# Tuning a nanobody against a CheW-like domain

The target is a CheW-like domain-containing protein from Gammaproteobacteria, possibly just one domain of it. The binding site combines a hydrophobic patch, built largely from strands, with neighboring loops and short helices that carry acidic side chains.

Target sequence: MSDNSQALSCVMIPMNGRQLLLPNVSIAEVVDYASTDAGTNTPEWLVGYLNWRGLNLPVISYDAANGATLTIPGDNRGRIVVLNTIGDEHQKVPFMAMVTQGIPSQARLSEEQIRKLDGDTGPADLMQVEVEGDTAWIPNLEYLESLAAEVAH

Starting nanobody: DVQLVESGGGLVQPGGSLRLSCAASGFVLFILVEGWFRQAPGKEREFIGAIRIVSGKTYYAVSEKGRFTISRDNSKNTLYLQMNSLRPEDTAVYYCAAALSGSGDFTESMFHYWGQGTLVTVSS

Modelled complex:
Amino acid sequence: MSDNSQALSCVMIPMNGRQLLLPNVSIAEVVDYASTDAGTNTPEWLVGYLNWRGLNLPVISYDAANGATLTIPGDNRGRIVVLNTIGDEHQKVPFMAMVTQGIPSQARLSEEQIRKLDGDTGPADLMQVEVEGDTAWIPNLEYLESLAAEVAH
Amino acid sequence: DVQLVESGGGLVQPGGSLRLSCAASGFVLFILVEGWFRQAPGKEREFIGAIRIVSGKTYYAVSEKGRFTISRDNSKNTLYLQMNSLRPEDTAVYYCAAALSGSGDFTESMFHYWGQGTLVTVSS
Repeated sequence: MSDNSQALSCVMIPMNGRQLLLPNVSIAEVVDYASTDAGTNTPEWLVGYLNWRGLNLPVISYDAANGATLTIPGDNRGRIVVLNTIGDEHQKVPFMAMVTQGIPSQARLSEEQIRKLDGDTGPADLMQVEVEGDTAWIPNLEYLESLAAEVAH
Repeated sequence: DVQLVESGGGLVQPGGSLRLSCAASGFVLFILVEGWFRQAPGKEREFIGAIRIVSGKTYYAVSEKGRFTISRDNSKNTLYLQMNSLRPEDTAVYYCAAALSGSGDFTESMFHYWGQGTLVTVSS
């Protein structure tokens, strides 16, 4: 058994018909999905708000932000992931949230296990990758944070 | 893991210029921000500036008014610090750092990986 000290702890996050790949350090917390309401006259990609540790976090749909139809997860299948922000509005919006279409899973990955693909990307994608034979997308966190900042209270 | 290796330090006369490099290797796909810090003898480590890799936007500490320029060659995963009009007070160990996530306030705690540093000495 090899000791892979070059591996990074990552999270695979199910979305609609695809999965995202992020380093574990991007994730502040994973909480149960609860139905929420964005209200009226709000952007299509805004699912609603999450009361989390005394903060009222915007909950974004990655799928809708990326140009697909908003997809609400089924009973007990989705989660909400809380992410640390790194953008210019961090003081106002230190965290944001995204709805998922399934339970995020952890993986320890080395760079040899990931290969960049030349697939199509939307505005919320940085790149498409192959991970051990499966396809994943690395999201554009700065773009998603900019959307969250537009609707933050 | 990510490995960062600084180079380009050395002895330079006041008024001179120096370009530092920082080569990143390993699991670089998730690096979102890279930055430069320095630590003079007996002082706290201080922020010089940073670059957001995707947008290319740069940020500088107020104290580095116009003398230092940060750039990055994304094809080589190499960060640069161009330092001009150097003064004796610029003498320090210069560190590069990388962040996979975190705040945009550029504090030391934001950065997950650090190089070992390269010494810059500004002296007659």

At the start, the binder's CDR1 loop sets F27, L29 and F30 on the patch around target L8, I114 and I138. CDR2 faces target D88 and E142, while CDR3 lies against target V25.

Each trial makes one or two replacements in the template, meaning the best design so far. All structures and binding effects here are computed, so they are plausible estimates and not measurements.

## 1. S to T at position 101

With S to T at position 101, in CDR3, the design is predicted to bind about as well as before. Serine hydrogen-bonds to the backbone of target V25. Threonine loses that bond but still touches V25 and also reaches target I86, apparently an even trade. The template keeps serine.

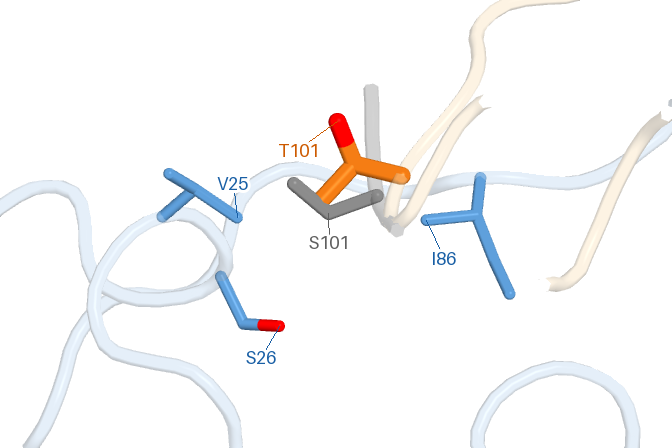
S to T at position 101, with the old side chain in gray, the new one in orange, and target V25, S26 and I86 in blue. These views use one predicted model apiece and draw its polar contacts as dashes; the discussion ignores those that don't recur across predictions.

## 2. H to V at position 112

H to V at position 112, also in CDR3, scores level with the template and is not kept. Histidine rests against target V25, while the smaller valine finds no lasting partner, which suggests that this contact contributes little.

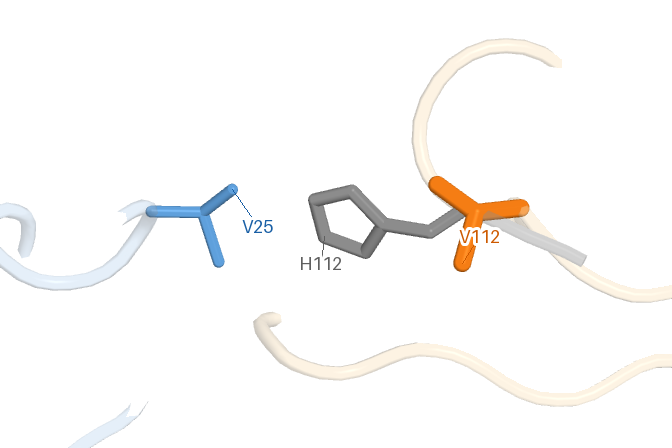
H to V at position 112, beside target V25.

## 3. R to Q at position 52

R to Q at position 52, in CDR2, is expected to help. Arginine forms salt bridges with target D88 and E142 and hydrogen-bonds to the backbone of target I86. Neutral glutamine contacts only E142, through packing and a hydrogen bond.

Binder V54 gains a backbone hydrogen bond to E142 and binder V33 meets I86, although binder Y59 loses its bond to D88. The shorter side chain may let the loop settle around E142. This design becomes the template.

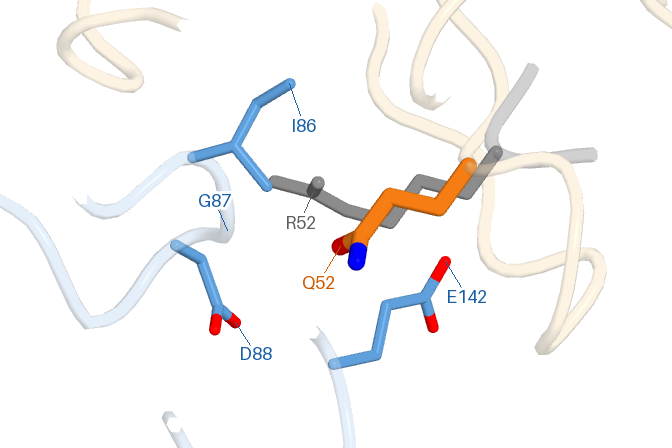
R to Q at position 52, with target I86, G87, D88 and E142.

## 4. F to L at position 27

F to L at position 27, in CDR1, is strongly disfavored by the calculation. Phenylalanine spans target L8, L109, S110, E111 and I114. Leucine retains only I114, and the nanobody sits differently on the target. In this template the large ring seems to help hold CDR1 in place, and it stays.

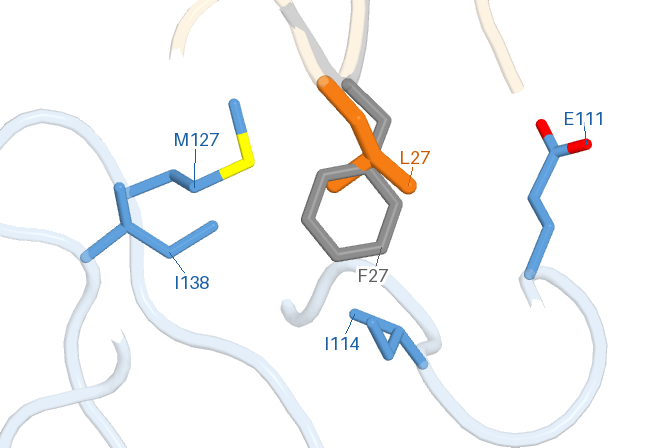
F to L at position 27, with the old binder overlaid on the new pose near target E111, I114, M127 and I138.

## 5. A to Y at position 99 and S to N at position 103

Combining A to Y at position 99 with S to N at position 103, both in CDR3, is expected to give a much weaker binder. Tyrosine reaches target I86 where alanine had no stable contact, and asparagine, like serine, only grazes the surface near target T85.

Binder S101 gains a hydrogen bond to target N84, but binder V33 loses I86 and binder Q52 loses its bond to target E142. Crowding by tyrosine is possible, though neither replacement is tested alone. Both are dropped.

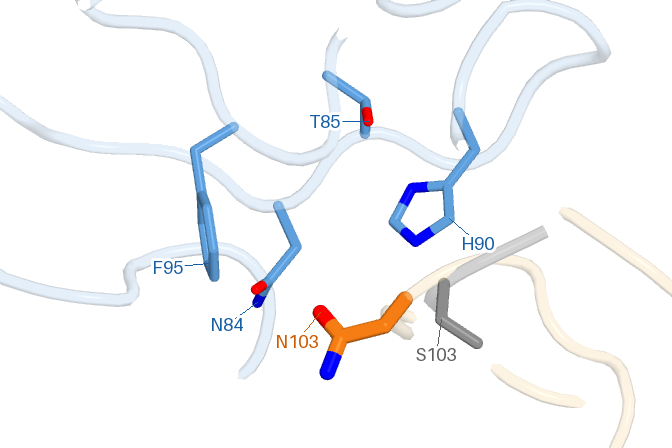
S to N at position 103, near target N84, T85, H90 and F95.

## 6. G to I at position 26

G to I at position 26, in CDR1, scores far below the template, and the binder can no longer be placed reliably. Glycine only brushes target E111, so lost contacts explain little. The loop may need a backbone shape that glycine allows and a branched side chain resists. Glycine stays.

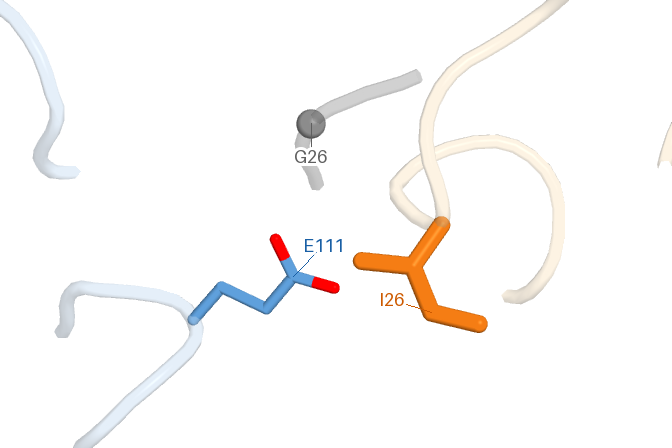
G to I at position 26, overlaid on the earlier pose beside target E111.

## 7. F to M at position 30 and G to V at position 104

The design with F to M at position 30 and G to V at position 104 is predicted to bind far worse, and its placement is uncertain. In the template, binder F30 nestles among target L8, L21, L22, P23 and I138, while G104 in CDR3 skims the loop around target I86. Losing the ring or constraining CDR3 could each be responsible. Neither replacement is kept.

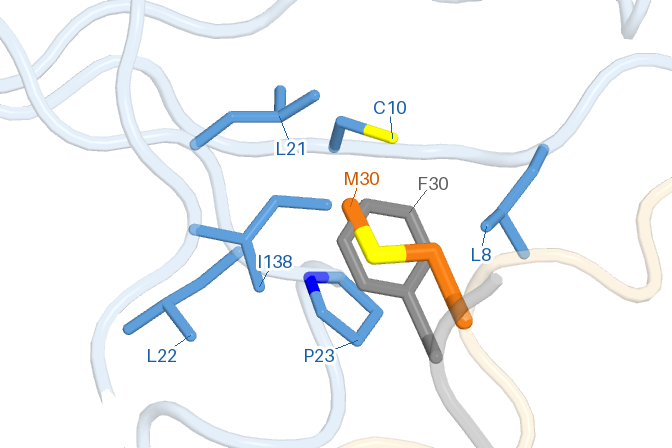
F to M at position 30, among target L8, C10, L21, L22, P23 and I138.

## 8. F to L at position 27 and L to F at position 29

Together, F to L at position 27 and L to F at position 29 are favored by the calculation. Binder L27 touches target L8, S110 and E111, giving up L109 and I114. Binder F29 meets target I114, M127 and I138, just as leucine did. Elsewhere, binder S101 gains a hydrogen bond to target N84, and binder V33 leaves target I86.

The replacement at 27 alone scored far lower on this same template, so F29 makes the difference. Its ring may fill the patch more fully and take over as an anchor. Both replacements enter the template.

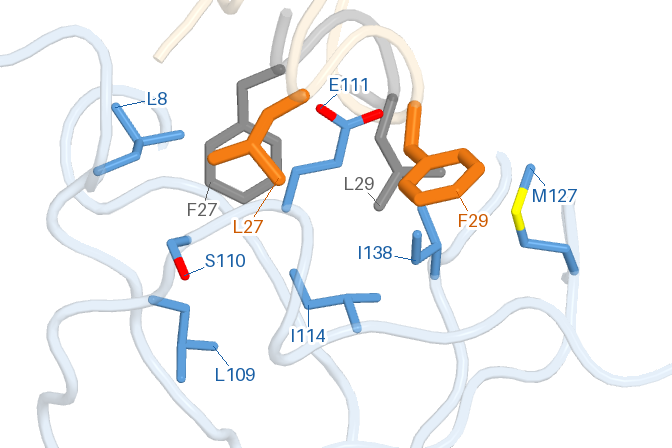
F to L at position 27 and L to F at position 29, with target L8, S110, E111, I114, M127 and I138.

## 9. L to I at position 100

L to I at position 100, in CDR3, is expected to make little difference. Both isomers lie against target L8, P23 and V25. The variant adds a backbone hydrogen bond to target S26 and a contact between binder D1 and target L8, without a clear predicted benefit. The template is unchanged.

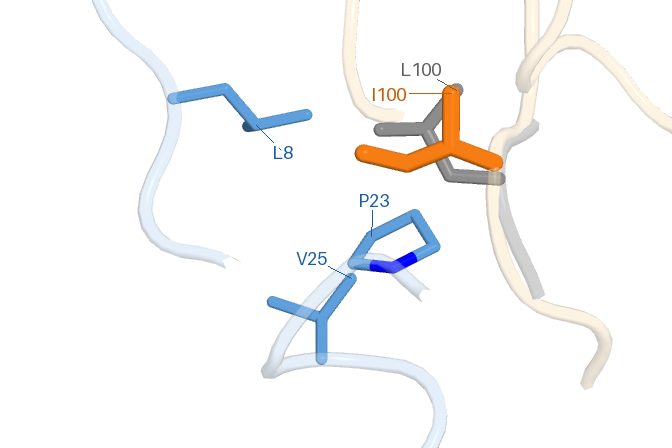
L to I at position 100, against target L8, P23 and V25.

## 10. V to Y at position 54

V to Y at position 54, in CDR2, is expected to hurt. Valine touches target E142 and makes a backbone hydrogen bond to it. Tyrosine leans on target L126 instead, and binder S101 loses its bond to target N84. The bulky ring may draw the loop away from E142, and valine stays.

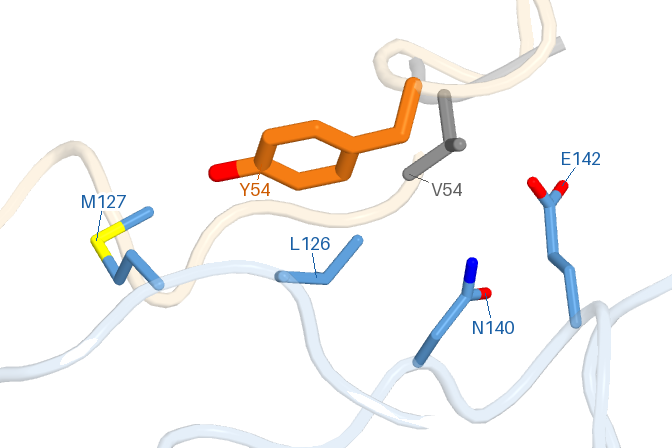
V to Y at position 54, with target L126, M127, N140 and E142.

## 11. G to K at position 26 and Q to K at position 52

The pairing of G to K at position 26 and Q to K at position 52 scores far below the template, with no dependable binding arrangement. It removes both the glycine near target E111 and the glutamine that hydrogen-bonds to target E142. Lysine might seem suited to these acidic neighbors, but trial 6 suggests that losing glycine could be enough to explain the result. The effects cannot be separated, and both replacements are dropped.

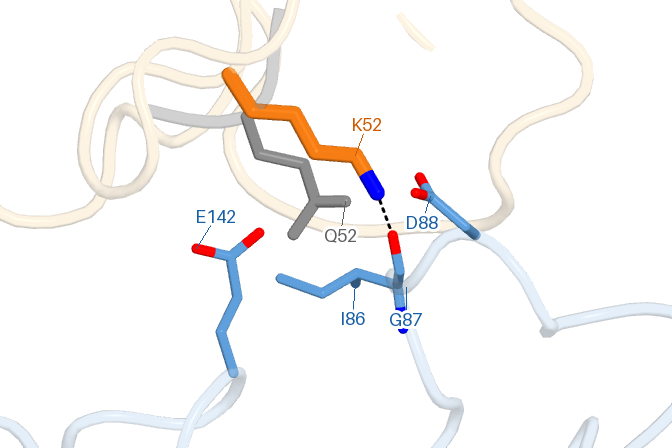
Q to K at position 52, near target I86, G87, D88 and E142.

## 12. L to Y at position 32

With L to Y at position 32, in CDR1, the nanobody is predicted to bind worse. Tyrosine keeps leucine's contact with target I86 and adds target L141. However, binder Q52 and S55 each lose a hydrogen bond to target E142, and binder S101 loses one to target N84. The extra bulk probably disturbs the neighboring loops. Leucine remains.

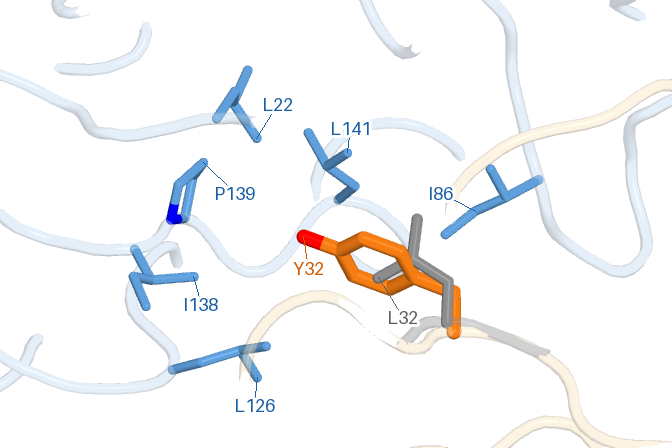
L to Y at position 32, among target L22, I86, L126, I138, P139 and L141.

## 13. L to F at position 27 and L to K at position 32

L to F at position 27 with L to K at position 32 is heavily disfavored by the calculation. Phenylalanine regains target L109 and I114, while lysine touches target I86 and L141. Binder Q52 switches its hydrogen bond from target E142 to the I86 backbone, and binder S101 loses its bond to target N84. A charge among hydrophobic residues is a plausible cause, though it is not isolated here. The template stands.

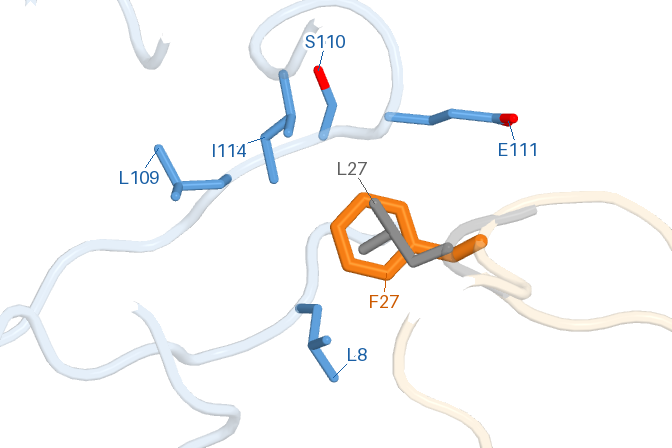
L to F at position 27, with target L8, L109, S110, E111 and I114.

## 14. F to Y at position 30

F to Y at position 30 is expected to hurt greatly, leaving no trustworthy model of the complex. Phenylalanine occupies a pocket lined by target L8, C10, L21, L22, P23, I114 and I138. Tyrosine adds only a hydroxyl, but this nonpolar pocket probably offers it neither room nor a hydrogen-bond partner. Phenylalanine is retained.

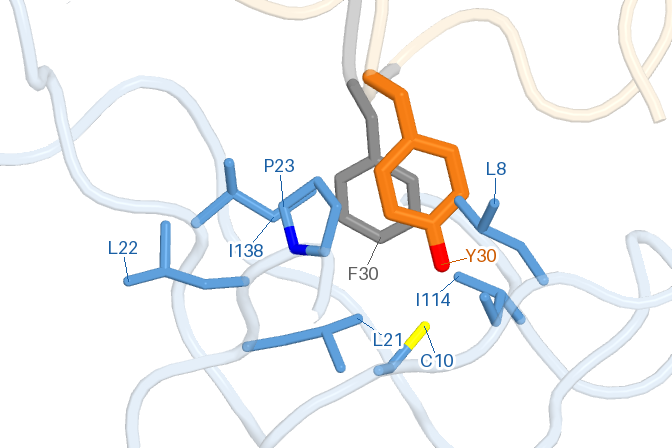
F to Y at position 30, surrounded by target L8, C10, L21, L22, P23, I114 and I138.

## 15. F to M at position 29

After F to M at position 29, the design is expected to be a far weaker binder, and its position on the target is unresolved. Flexible methionine may be unable to reproduce the flat surface that phenylalanine lays on target I114, M127 and I138. With leucine at binder position 27, both leucine and methionine at 29 score far below the ring, which stays.

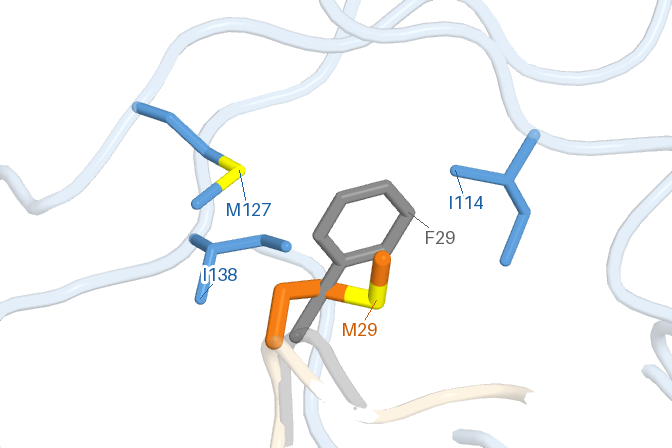
F to M at position 29, overlaid on the earlier pose with target I114, M127 and I138.

## 16. Q to N at position 52

Q to N at position 52 scores far below the template. Asparagine, one methylene shorter, still hydrogen-bonds to target E142 but loses glutamine's packing against it and target G87. Binder V54 and S55 lose their bonds to E142, with S55 turning to target D88. Glutamine may have just the reach to organize this loop, between short asparagine and long arginine, and it is kept.

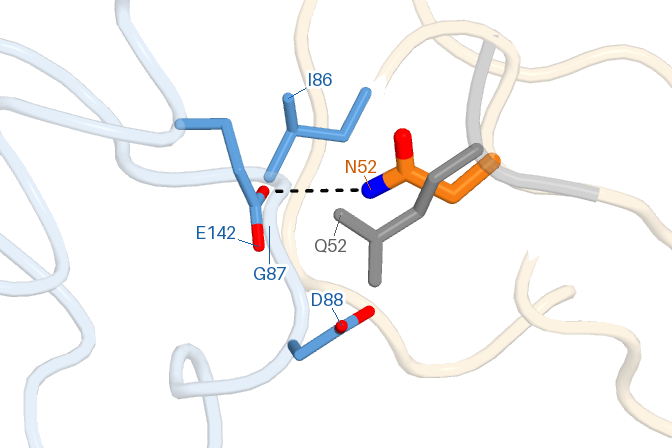
Q to N at position 52, with target I86, G87, D88 and E142.

## 17. F to L at position 30 and L to Q at position 32

A nanobody carrying F to L at position 30 and L to Q at position 32 is predicted to bind much worse. Of the whole pocket, binder L30 reaches only target I138, while binder Q32 keeps the contact with target I86. Binder Q52 and G102 gain bonds to the I86 backbone, but binder Q52 and V54 lose theirs to target E142. An underfilled pocket is a likely contributor, although either replacement could matter. Neither is carried forward.

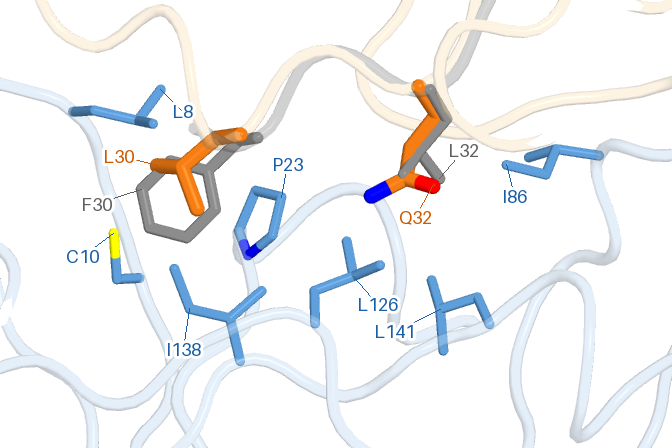
F to L at position 30 and L to Q at position 32, with target L8, C10, P23, I86, I138 and L141.

## 18. Y to K at position 59

Y to K at position 59, in CDR2, is expected to give a stronger binder. Tyrosine rests on target D88, whereas lysine makes no persistent contact. Binder V33 and Q52 pick up target I86, and binder I53 gains a backbone hydrogen bond to target E142. Meanwhile, binder L27 leaves target S110, and binder S103 loses a backbone bond to target H90.

Direct contacts at 59 do not explain the gain, which may reflect loop adjustment or longer-range attraction to the acidic surface. The replacement joins the template.

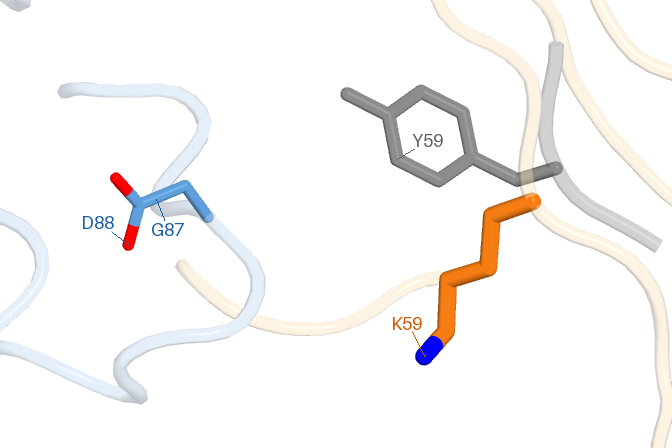
Y to K at position 59, near target G87 and D88.

## The resulting design

The best design overall comes from trial 18 and is predicted to bind far better than the start, with a confidently modelled interface. It carries F to L at position 27, L to F at position 29, R to Q at position 52 and Y to K at position 59.

Final sequence: DVQLVESGGGLVQPGGSLRLSCAASGLVFFILVEGWFRQAPGKEREFIGAIQIVSGKTKYAVSEKGRFTISRDNSKNTLYLQMNSLRPEDTAVYYCAAALSGSGDFTESMFHYWGQGTLVTVSS

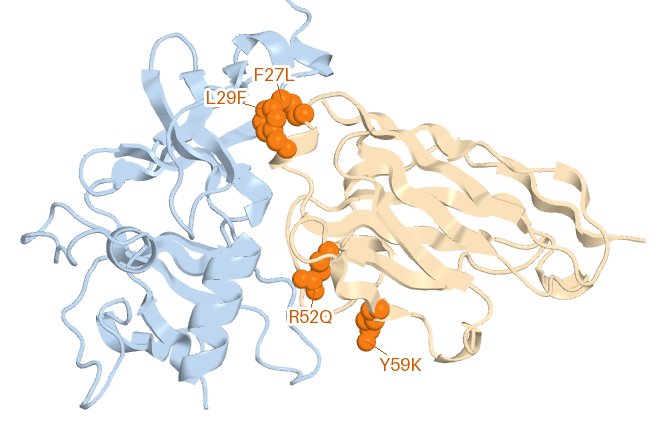
The whole final complex, with the target in pale blue, the binder in pale orange and side chains that differ from the start as orange spheres.

## What this target wants from a binder

The predictions favor a hydrophobic CDR1, with F30 in the pocket around target L8, L22 and I138, and a second phenylalanine nearby. The best arrangement tried pairs binder F29, lying on target I114 and M127, with binder L27. Glycine is preferred at binder position 26, and leucine at 32, against target I86.

In CDR2, they favor Q52 and compact V54, with binder residues 52 to 55 hydrogen-bonding to target E142, and lysine over tyrosine at 59. CDR3 appears more tolerant around target V25, where modest replacements at binder positions 100, 101 and 112 change little.

The calculation argues against adding a hydroxyl at binder position 30, removing the ring at 29 when 27 is leucine, shortening glutamine at 52, or placing tyrosine at 32 or 54. Designs with a nonaromatic residue at 30, or lysine or glutamine at 32, also score poorly, though these appear only in paired replacements. New contacts are generally not expected to help when they come at the cost of the hydrogen bonds around target E142.